# Designing a minibinder against a LysR family regulator

The binder covers a patch of the target where two helices meet a strand and a glycine-rich loop. The patch mixes aromatic and greasy side chains with several positively charged ones, and the loop offers exposed backbone for hydrogen bonds. The target is a LysR family transcriptional regulator from Bacteroidota, a member of a large family of bacterial DNA-binding proteins. The binder is a 67-residue minibinder built from helices.

Every structure here is a computed model, and every binding effect is a computational prediction, not a measurement.

Target sequence: MSVKNRLWLTAGHYTFLGKGRVALLKAIEKHGSISGAARSMNMSYLKAWKLVESMNDMSEVPLVIRTSGGKGGGGSVLTDHGKKMIQLFEHLHQRCEKFLKTELKEFMGRTMN

Starting binder sequence: MDLEKEIKEAFKNKSPSEQVEIISKYLDERDNDEEAEKLLKIASAIARSKNGDEEVDFVFNLFIEEE

In silico complex, binder last:
Amino acid sequence: MSVKNRLWLTAGHYTFLGKGRVALLKAIEKHGSISGAARSMNMSYLKAWKLVESMNDMSEVPLVIRTSGGKGGGGSVLTDHGKKMIQLFEHLHQRCEKFLKTELKEFMGRTMN
Amino acid sequence: MDLEKEIKEAFKNKSPSEQVEIISKYLDERDNDEEAEKLLKIASAIARSKNGDEEVDFVFNLFIEEE
Repeated sequence: MSVKNRLWLTAGHYTFLGKGRVALLKAIEKHGSISGAARSMNMSYLKAWKLVESMNDMSEVPLVIRTSGGKGGGGSVLTDHGKKMIQLFEHLHQRCEKFLKTELKEFMGRTMN
Repeated sequence: MDLEKEIKEAFKNKSPSEQVEIISKYLDERDNDEEAEKLLKIASAIARSKNGDEEVDFVFNLFIEEE
């Protein structure tokens, strides 16, 4: 027997972070660009860009910024804040999963003869 | 070479939804966030000039809520 759950963090009626948005942030960190991240996830650039814009607008400090000049010239990186938000989201999700697993185990223990 | 002129021509006789689809197609052909962001901002400005901000905001918001 196992249990699964899903988690979203919201600001009012808007999703700030969820599994999909965190996956996008991780892909940006891995690929060094929104373009590369979007391709890796089979997601349109427009959607990826709007998701990043939405997350940045809901945060006092941006999660994703464009890399300043250099060869190639068109990358993006996570800020320290963006990296911290991923870690906090995943930690919160893991704590929720641990709680649910513990409750399920106790429930199954009660159902025995 | 005039990106703005090319976009205006591509948007001729297109609905706001069709214009956003065209923007999305152009963006997916880019490998460079700087070029993609520039294209998006120029194309969005043209779409807003033709259709008004509310209509364009509505169409763009569909991309955030679903997919």

In the starting model, the binder's helix 3 ran through the middle of the contact. Its Asp33 side chain hydrogen-bonded to the backbone of the target's Ile34 and Ser35 and to Ser76, while its Glu37 formed a salt bridge with the target's Arg66. Binder Leu40 sat against target Leu46 and Trp49, and binder Ala36 against target Tyr45. Helix 2 contributed Ser24, Leu27 and Asp28, and the loop after it Arg30 and Asn32. Helix 4 contributed Phe60, Phe63 and Ile64, near target Leu46 and Lys50.

Each variant below changed the best design so far, which at first was the starting design.

## 1. Ile64 to Leu

Modeling suggested that, upon replacement of Ile64 with Leu, the binder roughly retained its affinity for the target. Residue 64 lies on the binder's helix 4, where Ile64 rested on the target's Lys50. Leu64 did the same. Elsewhere, binder Glu37 lost its contact with target Trp49. The two side chains are similar in size and equally greasy, which probably explains the small effect. The replacement was not carried forward.

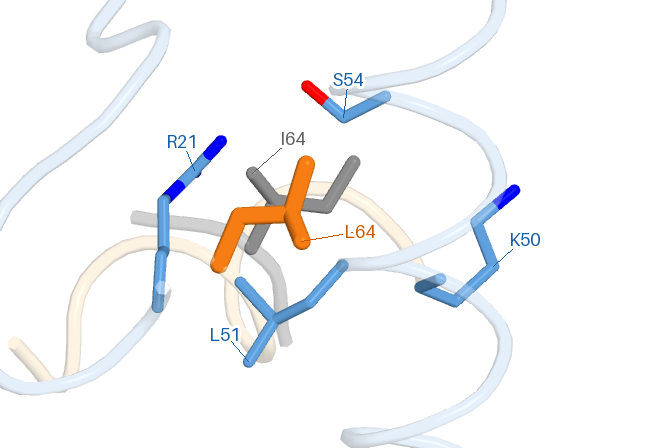
Close-up of Ile64 to Leu, with the old side chain in gray, the new one in orange and the target's Arg21, Lys50, Leu51 and Ser54 in blue. Dashes in these pictures mark polar contacts in a single prediction; the text goes by what most predictions agree on, which may be fewer bonds.

## 2. Glu37 to Gly

For the binder in complex with the target, Glu37 to Gly was predicted to be an affinity-reducing change. Glu37, in the middle of helix 3, had touched the target's Trp49 and paired its negative charge with the positive Arg66. Glycine has no side chain to do either job, and the model could not place the variant reliably. Losing the salt bridge is a likely reason for the predicted drop. Glu37 stayed.

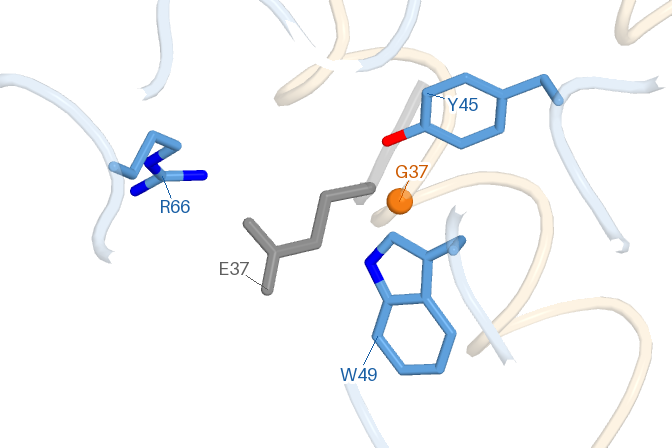
Close-up of Glu37 to Gly, laid onto the earlier design's pose, with the target's Tyr45, Trp49 and Arg66.

## 3. Glu29 to Gln

The Glu29 to Gln variant was built from the best design so far. Toward the target, it was predicted to be neither clearly stronger nor clearly weaker. Glu29, on helix 2, had only grazed the target's Arg39, and Gln29 made no lasting contact at all. The replacement removed a negative charge while keeping the size nearly the same. With so little contact to begin with, that charge probably counted for little. The best design so far kept Glu29.

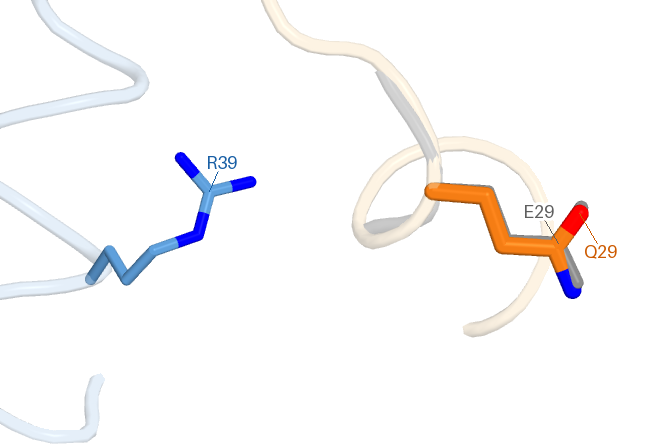
Close-up of Glu29 to Gln beside the target's Arg39.

## 4. Asp31 to Leu

Modeling suggested that, upon replacement of Asp31 with Leu, the binder lost much of its affinity for the target. Asp31 sits in the loop after helix 2, where it made only slight contact with the target's Ser35 and Arg39. No dependable placement emerged for Leu31. Leucine swapped a negative charge near a positive arginine for a greasy side chain, which may have contributed, but such slight contacts do not explain so large a predicted loss. Asp31 was kept.

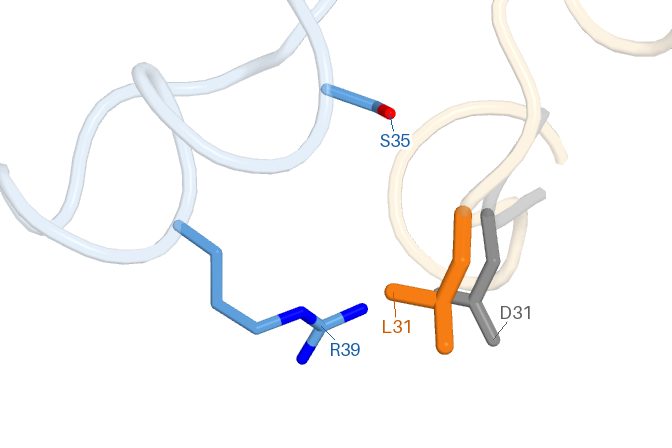
Close-up of Asp31 to Leu with the target's Ser35 and Arg39.

## 5. Phe63 to Arg and Ile64 to Leu

For the binder in complex with the target, the paired replacement of Phe63 with Arg and Ile64 with Leu was predicted to be an affinity-reducing change. Both residues are on helix 4. Phe63 had rested on the target's Leu46, and Ile64 on its Lys50. The model was unsure where either new side chain went. Ile64 to Leu had made little predicted difference by itself, so suspicion falls on Arg63, which put a positive charge where a greasy ring had met a leucine, close to target lysines. Arg63 was never tried alone, however. Neither replacement was kept.

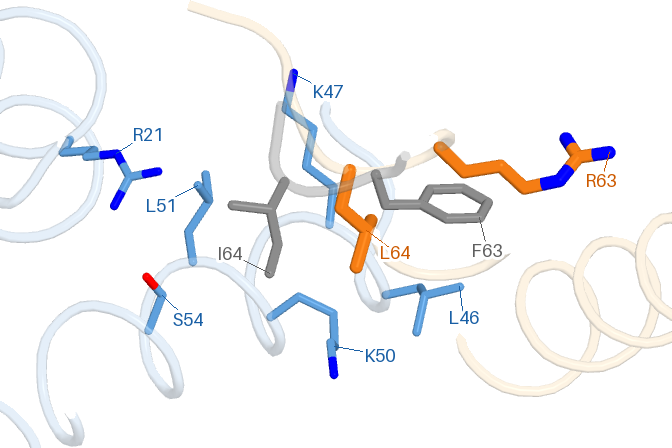
Close-up of Phe63 to Arg and Ile64 to Leu, laid onto the earlier design's pose, with the target's Arg21, Leu46, Lys47, Lys50, Leu51 and Ser54.

## 6. Asn32 to Asp and Glu37 to Val

The variant with Asn32 to Asp and Glu37 to Val was built from the best design so far. Toward the target, it was predicted to be much the weaker binder. In the loop, the Asn32 side chain had hydrogen-bonded to the backbone of the target's Gly72. On helix 3, Glu37 had held its salt bridge with target Arg66 and its contact with Trp49. Neither new residue could be placed with confidence. Valine carries no charge to offer Arg66, which fits the earlier predicted loss with Gly37, but the share due to Asp32 cannot be separated. Both original residues stayed.

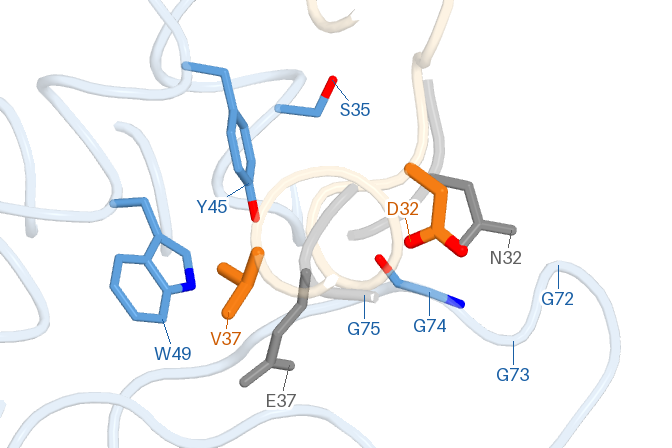
Close-up of Asn32 to Asp and Glu37 to Val, laid onto the earlier design's pose, with the target's Ser35, Tyr45, Trp49 and Gly72 to Gly75.

## 7. Ala36 to Val

Modeling suggested that, upon replacement of Ala36 with Val, the binder lost much of its affinity for the target. Ala36 lies on helix 3, with its small side chain against the target's Tyr45. The model offered no trustworthy position for Val36. Valine is just as nonpolar but bulkier, so a lack of spare room beside Tyr45 is a plausible cause. The best design so far retained Ala36.

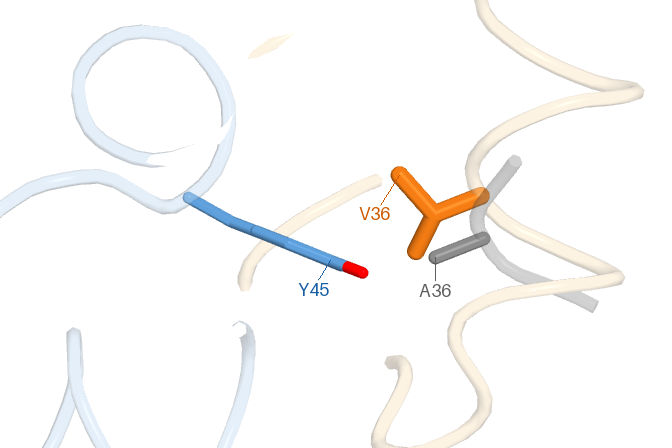
Close-up of Ala36 to Val beside the target's Tyr45.

## 8. Asp28 to Asn

For the binder in complex with the target, Asp28 to Asn was predicted to be an affinity-enhancing change. On helix 2, Asp28 had made a backbone hydrogen bond to the target's Arg39, a side-chain hydrogen bond to the backbone of Tyr45 and a contact with Ser44. Asn28 made only light contact with Ser44 and Tyr45, and binder Arg30 lost its backbone hydrogen bond to Arg39. Binder Asp33, in turn, gained a backbone hydrogen bond to Tyr45 and a contact with Trp49. These mixed changes do not clearly explain the predicted gain. Asn28 was carried forward in the new best design.

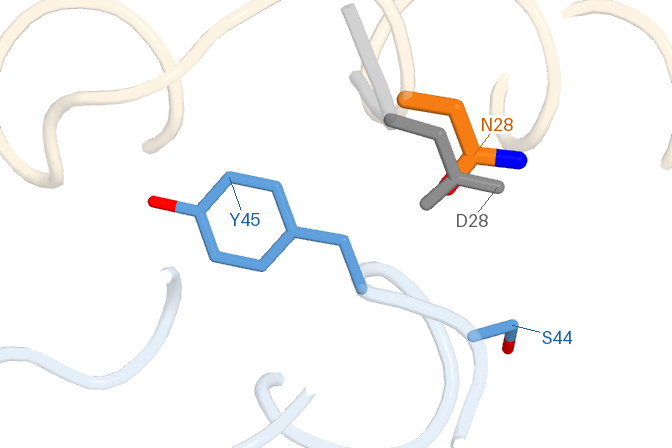
Close-up of Asp28 to Asn with the target's Ser44 and Tyr45.

## 9. Leu27 to Ser and Glu67 to Gln

The variant with Leu27 to Ser and Glu67 to Gln was built from the best design so far. Toward the target, it was predicted to be the stronger binder. On helix 2, Leu27 had touched the target's Tyr45 and Leu46, while Ser27 kept only Tyr45. At the binder's tail, Glu67 had brushed target Trp8, and Gln67 instead settled against Lys47. Asn28 also recovered the hydrogen bonds to Arg39 and to the backbone of Tyr45 once made by Asp28, while Asp33 gave up its contacts with Tyr45 and Trp49. The recovered bonds may have helped, but this pair alone does not show which replacement mattered. Both were carried forward.

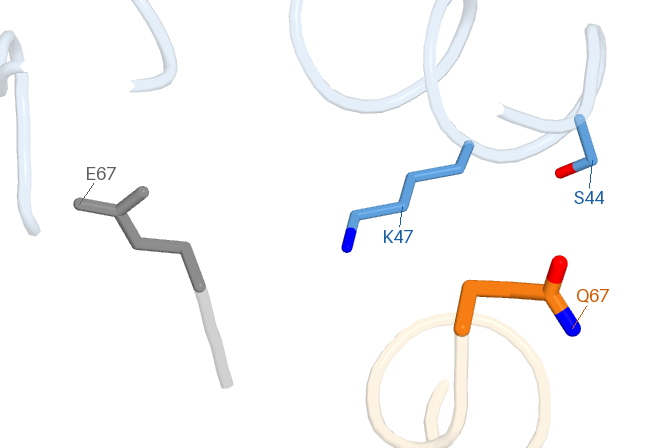
Close-up of Glu67 to Gln, with the old binder laid onto the new pose, near the target's Ser44 and Lys47.

## 10. Ile64 to Val

Modeling suggested that, upon replacement of Ile64 with Val, the binder roughly retained its affinity for the target. In the current model, Ile64 on helix 4 lay against both Lys47 and Lys50 of the target. Val64 kept both contacts. Valine is slightly smaller but equally nonpolar, so a near-even prediction is unsurprising. Ile64 remained.

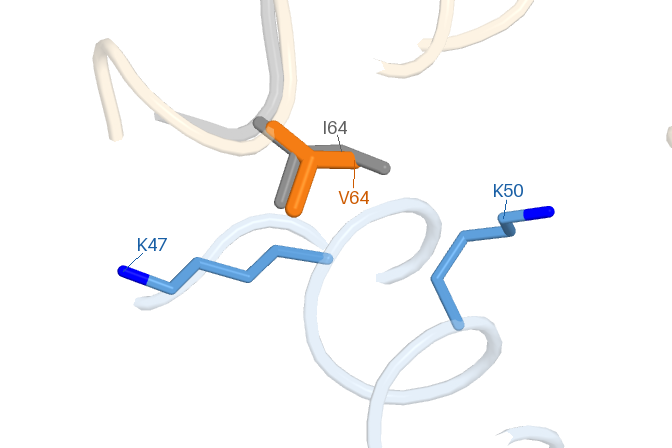
Close-up of Ile64 to Val with the target's Lys47 and Lys50.

## 11. Asp33 to Glu and Glu37 to His

For the binder in complex with the target, the combination of Asp33 to Glu and Glu37 to His was predicted to be a strongly affinity-reducing change. Both residues are on helix 3. Glu33 kept hydrogen bonds to the target's Ile34, Ser35 and Ser76 and gained a salt bridge with Arg66, but lost its contact with Gly75. His37 still bonded to Trp49 but gave up the salt bridge with Arg66. Farther away, binder Asn28 and Arg30 lost backbone hydrogen bonds to Arg39, and Asn32 lost its bond to Gly72. One salt bridge replaced another, so the wider loss of hydrogen bonds is the likelier reason. The two replacements were not separated, and neither was kept.

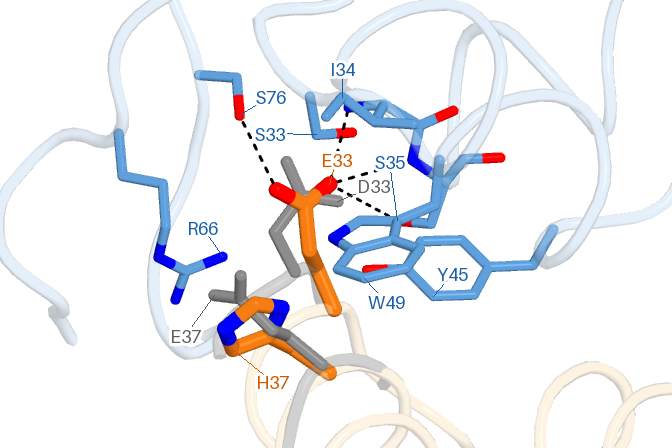
Close-up of Asp33 to Glu and Glu37 to His with the target's Ser33, Ile34, Ser35, Tyr45, Trp49, Arg66 and Ser76.

## 12. Glu34 to Asp

The Glu34 to Asp variant was built from the best design so far. Toward the target, it was predicted to be neither clearly stronger nor clearly weaker. Glu34, on helix 3, touched the target's Gly73 and shared a backbone-to-backbone hydrogen bond with it. Asp34 kept both and added a salt bridge with Arg66, while neighboring binder Asp33 lost its own contact with Arg66. The negative charge was preserved, and the gain and loss around Arg66 may have roughly cancelled. Glu34 stayed.

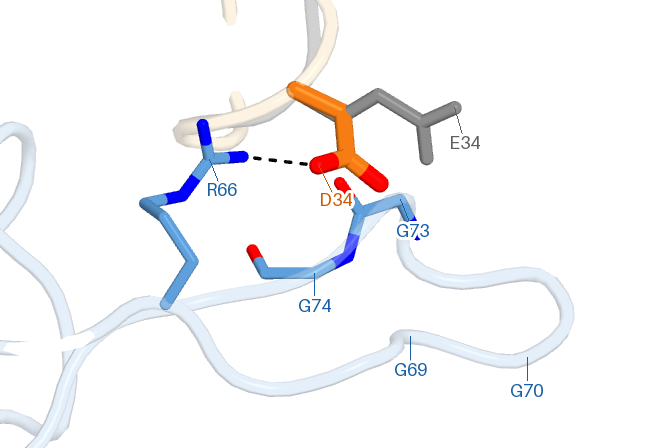
Close-up of Glu34 to Asp with the target's Arg66, Gly69, Gly70, Gly73 and Gly74.

## 13. Phe60 to Ile

Modeling suggested that, upon replacement of Phe60 with Ile, the binder gained affinity for the target. On helix 4, Phe60 had rested on the target's Leu46, whereas Ile60 moved its contact to Lys50. Binder Glu34 also lost its contact with target Gly73. Isoleucine is smaller than phenylalanine but still greasy, so it may simply have fitted better, though the contacts alone do not account for the predicted gain. Ile60 was carried forward.

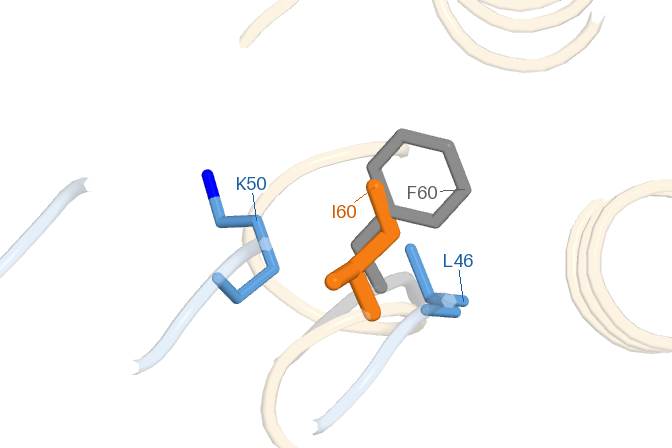
Close-up of Phe60 to Ile with the target's Leu46 and Lys50.

## 14. Ser27 to Leu

For the binder in complex with the target, Ser27 to Leu was predicted to be an affinity-reducing change. It returned helix 2 to its original residue at this position. Leu27 regained the contact with the target's Leu46 and kept the one with Tyr45. Meanwhile, binder Glu37 lost hydrogen bonds to Tyr45 and Trp49, and Leu40 lost its contact with Tyr45. The extra greasy contact apparently did not make up for those losses on helix 3. Ser27 was retained.

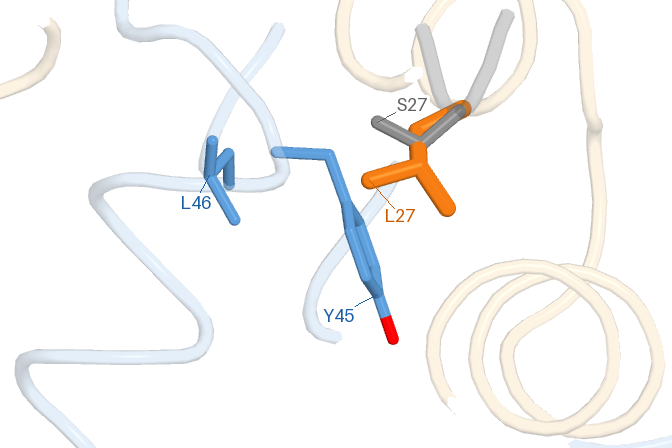
Close-up of Ser27 to Leu with the target's Tyr45 and Leu46.

## 15. Asp33 to Ile

The Asp33 to Ile variant was built from the best design so far. Toward the target, it was predicted to be much the weaker binder. From helix 3, the Asp33 side chain had hydrogen-bonded to Ser76 and to the backbone of Ile34, Ser35 and Ser76 on the target, with further contacts to Ser33, Arg66 and Gly75. Ile33 had no reliable placement. An isoleucine side chain cannot form hydrogen bonds, which offers a direct explanation. Asp33 stayed.

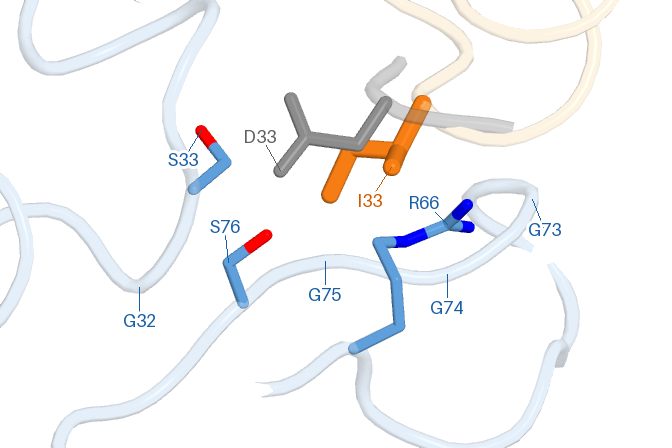
Close-up of Asp33 to Ile, laid onto the earlier design's pose, with the target's Gly32, Ser33, Arg66, Gly73, Gly74, Gly75 and Ser76.

## 16. Asn28 to Phe

Modeling suggested that, upon replacement of Asn28 with Phe, the binder lost much of its affinity for the target. On helix 2, Phe28 kept the backbone hydrogen bond to the target's Arg39 and touched Arg39 and Ser44. It lost the side-chain hydrogen bond to the backbone of Tyr45, which a phenylalanine side chain cannot make. Binder Asp33 gained a bond to Ser35, evidently too little to compensate. Asn28 was kept.

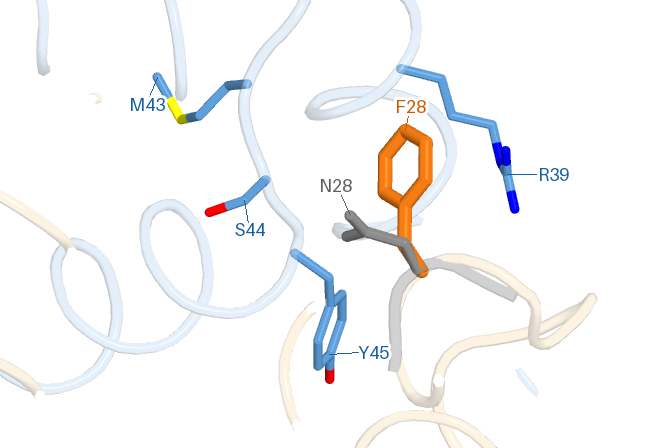
Close-up of Asn28 to Phe with the target's Arg39, Met43, Ser44 and Tyr45.

## 17. Leu40 to Lys

For the binder in complex with the target, Leu40 to Lys was predicted to be a strongly affinity-reducing change. Leu40, on helix 3, had nestled against the target's Tyr45, Leu46 and Trp49. The position of Lys40 could not be modeled with confidence. A charged side chain is poorly suited to that largely greasy setting, the probable cause of the predicted loss. Leu40 remained.

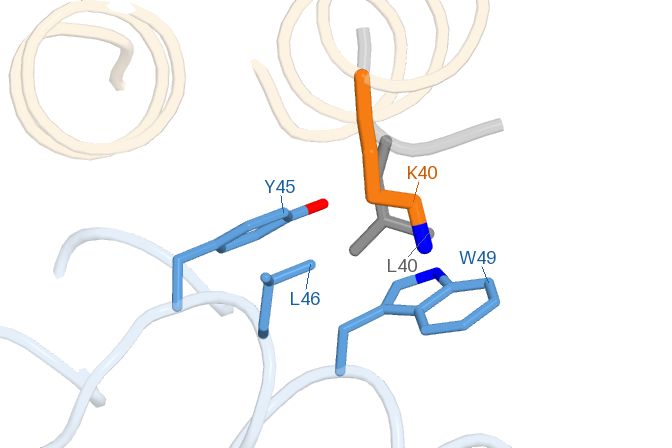
Close-up of Leu40 to Lys with the target's Tyr45, Leu46 and Trp49.

## 18. Ser27 to Asp

The Ser27 to Asp variant was built from the best design so far. Toward the target, it was predicted to be much the weaker binder. On helix 2, Ser27 had touched the target's Tyr45, but Asp27 held no steady contact. Binder Asn28 also lost its side-chain bond to the backbone of Tyr45, and Arg30 its backbone bond to Arg39. A negative charge probably sat poorly beside Tyr45 and Leu46. Ser27 stayed.

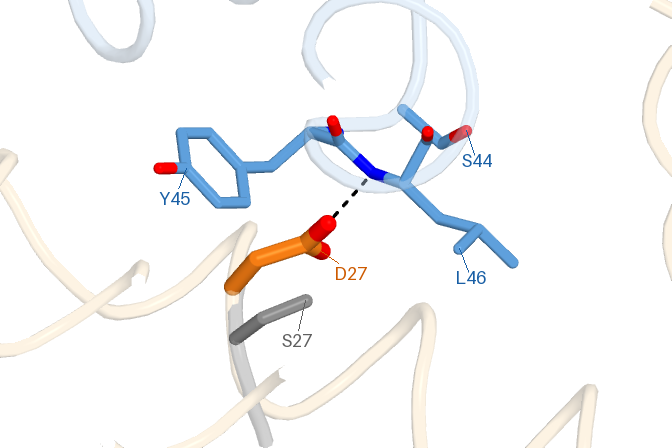
Close-up of Ser27 to Asp with the target's Ser44, Tyr45 and Leu46.

## The final design

The overall best was the variant that introduced Ile60. It carried Ser27, Asn28, Ile60 and Gln67, and was predicted to bind far more strongly than the starting design.

Final binder sequence: MDLEKEIKEAFKNKSPSEQVEIISKYSNERDNDEEAEKLLKIASAIARSKNGDEEVDFVINLFIEEQ

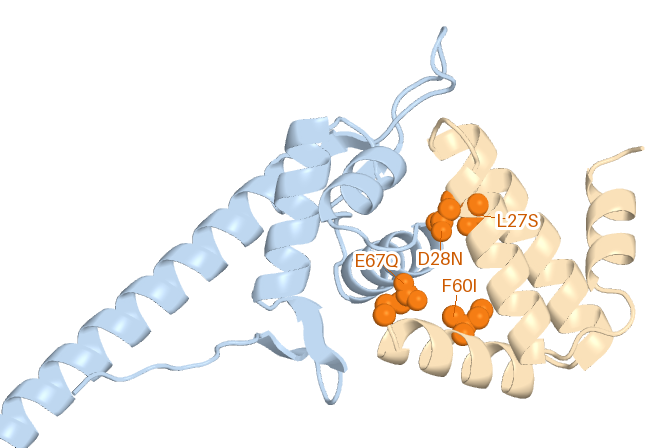
The whole final complex, with the target in pale blue, the binder in pale orange and the side chains that differ from the start as orange spheres.

## What this target wants from a binder

The predictions favor a helix 3 that combines precise polar contacts with a greasy center. Position 33 favors aspartate, which reaches the target's Ile34, Ser35 and Ser76; isoleucine was predicted to be far worse, and glutamate failed to help when paired with His37. Position 37 favors glutamate facing Arg66 and Trp49. Glycine was predicted to weaken binding, and valine and histidine appeared only in weaker pairs. Position 40 favors leucine against Tyr45, Leu46 and Trp49, not lysine. Position 36 favors a small alanine beside Tyr45.

On helix 2, the predictions favor a small, uncharged serine at 27 over leucine or aspartate, and asparagine at 28 over aspartate or phenylalanine. In the following loop, Asp31 was preferred to leucine, though its contacts do not say why.

Helix 4 favors greasy side chains: isoleucine over phenylalanine at 60, and isoleucine, leucine or valine almost equally at 64. Phenylalanine at 63 looks worth keeping, although arginine there was tested only in a pair. Positions 29 and 34 tolerated their conservative replacements. Gln67 arrived together with Ser27, so its own value remains open.

The changes to avoid, on these predictions, are added bulk beside Tyr45 at position 36, charge in the greasy center, and the loss of side chains that hydrogen-bond to the target's backbone or pair with Arg66.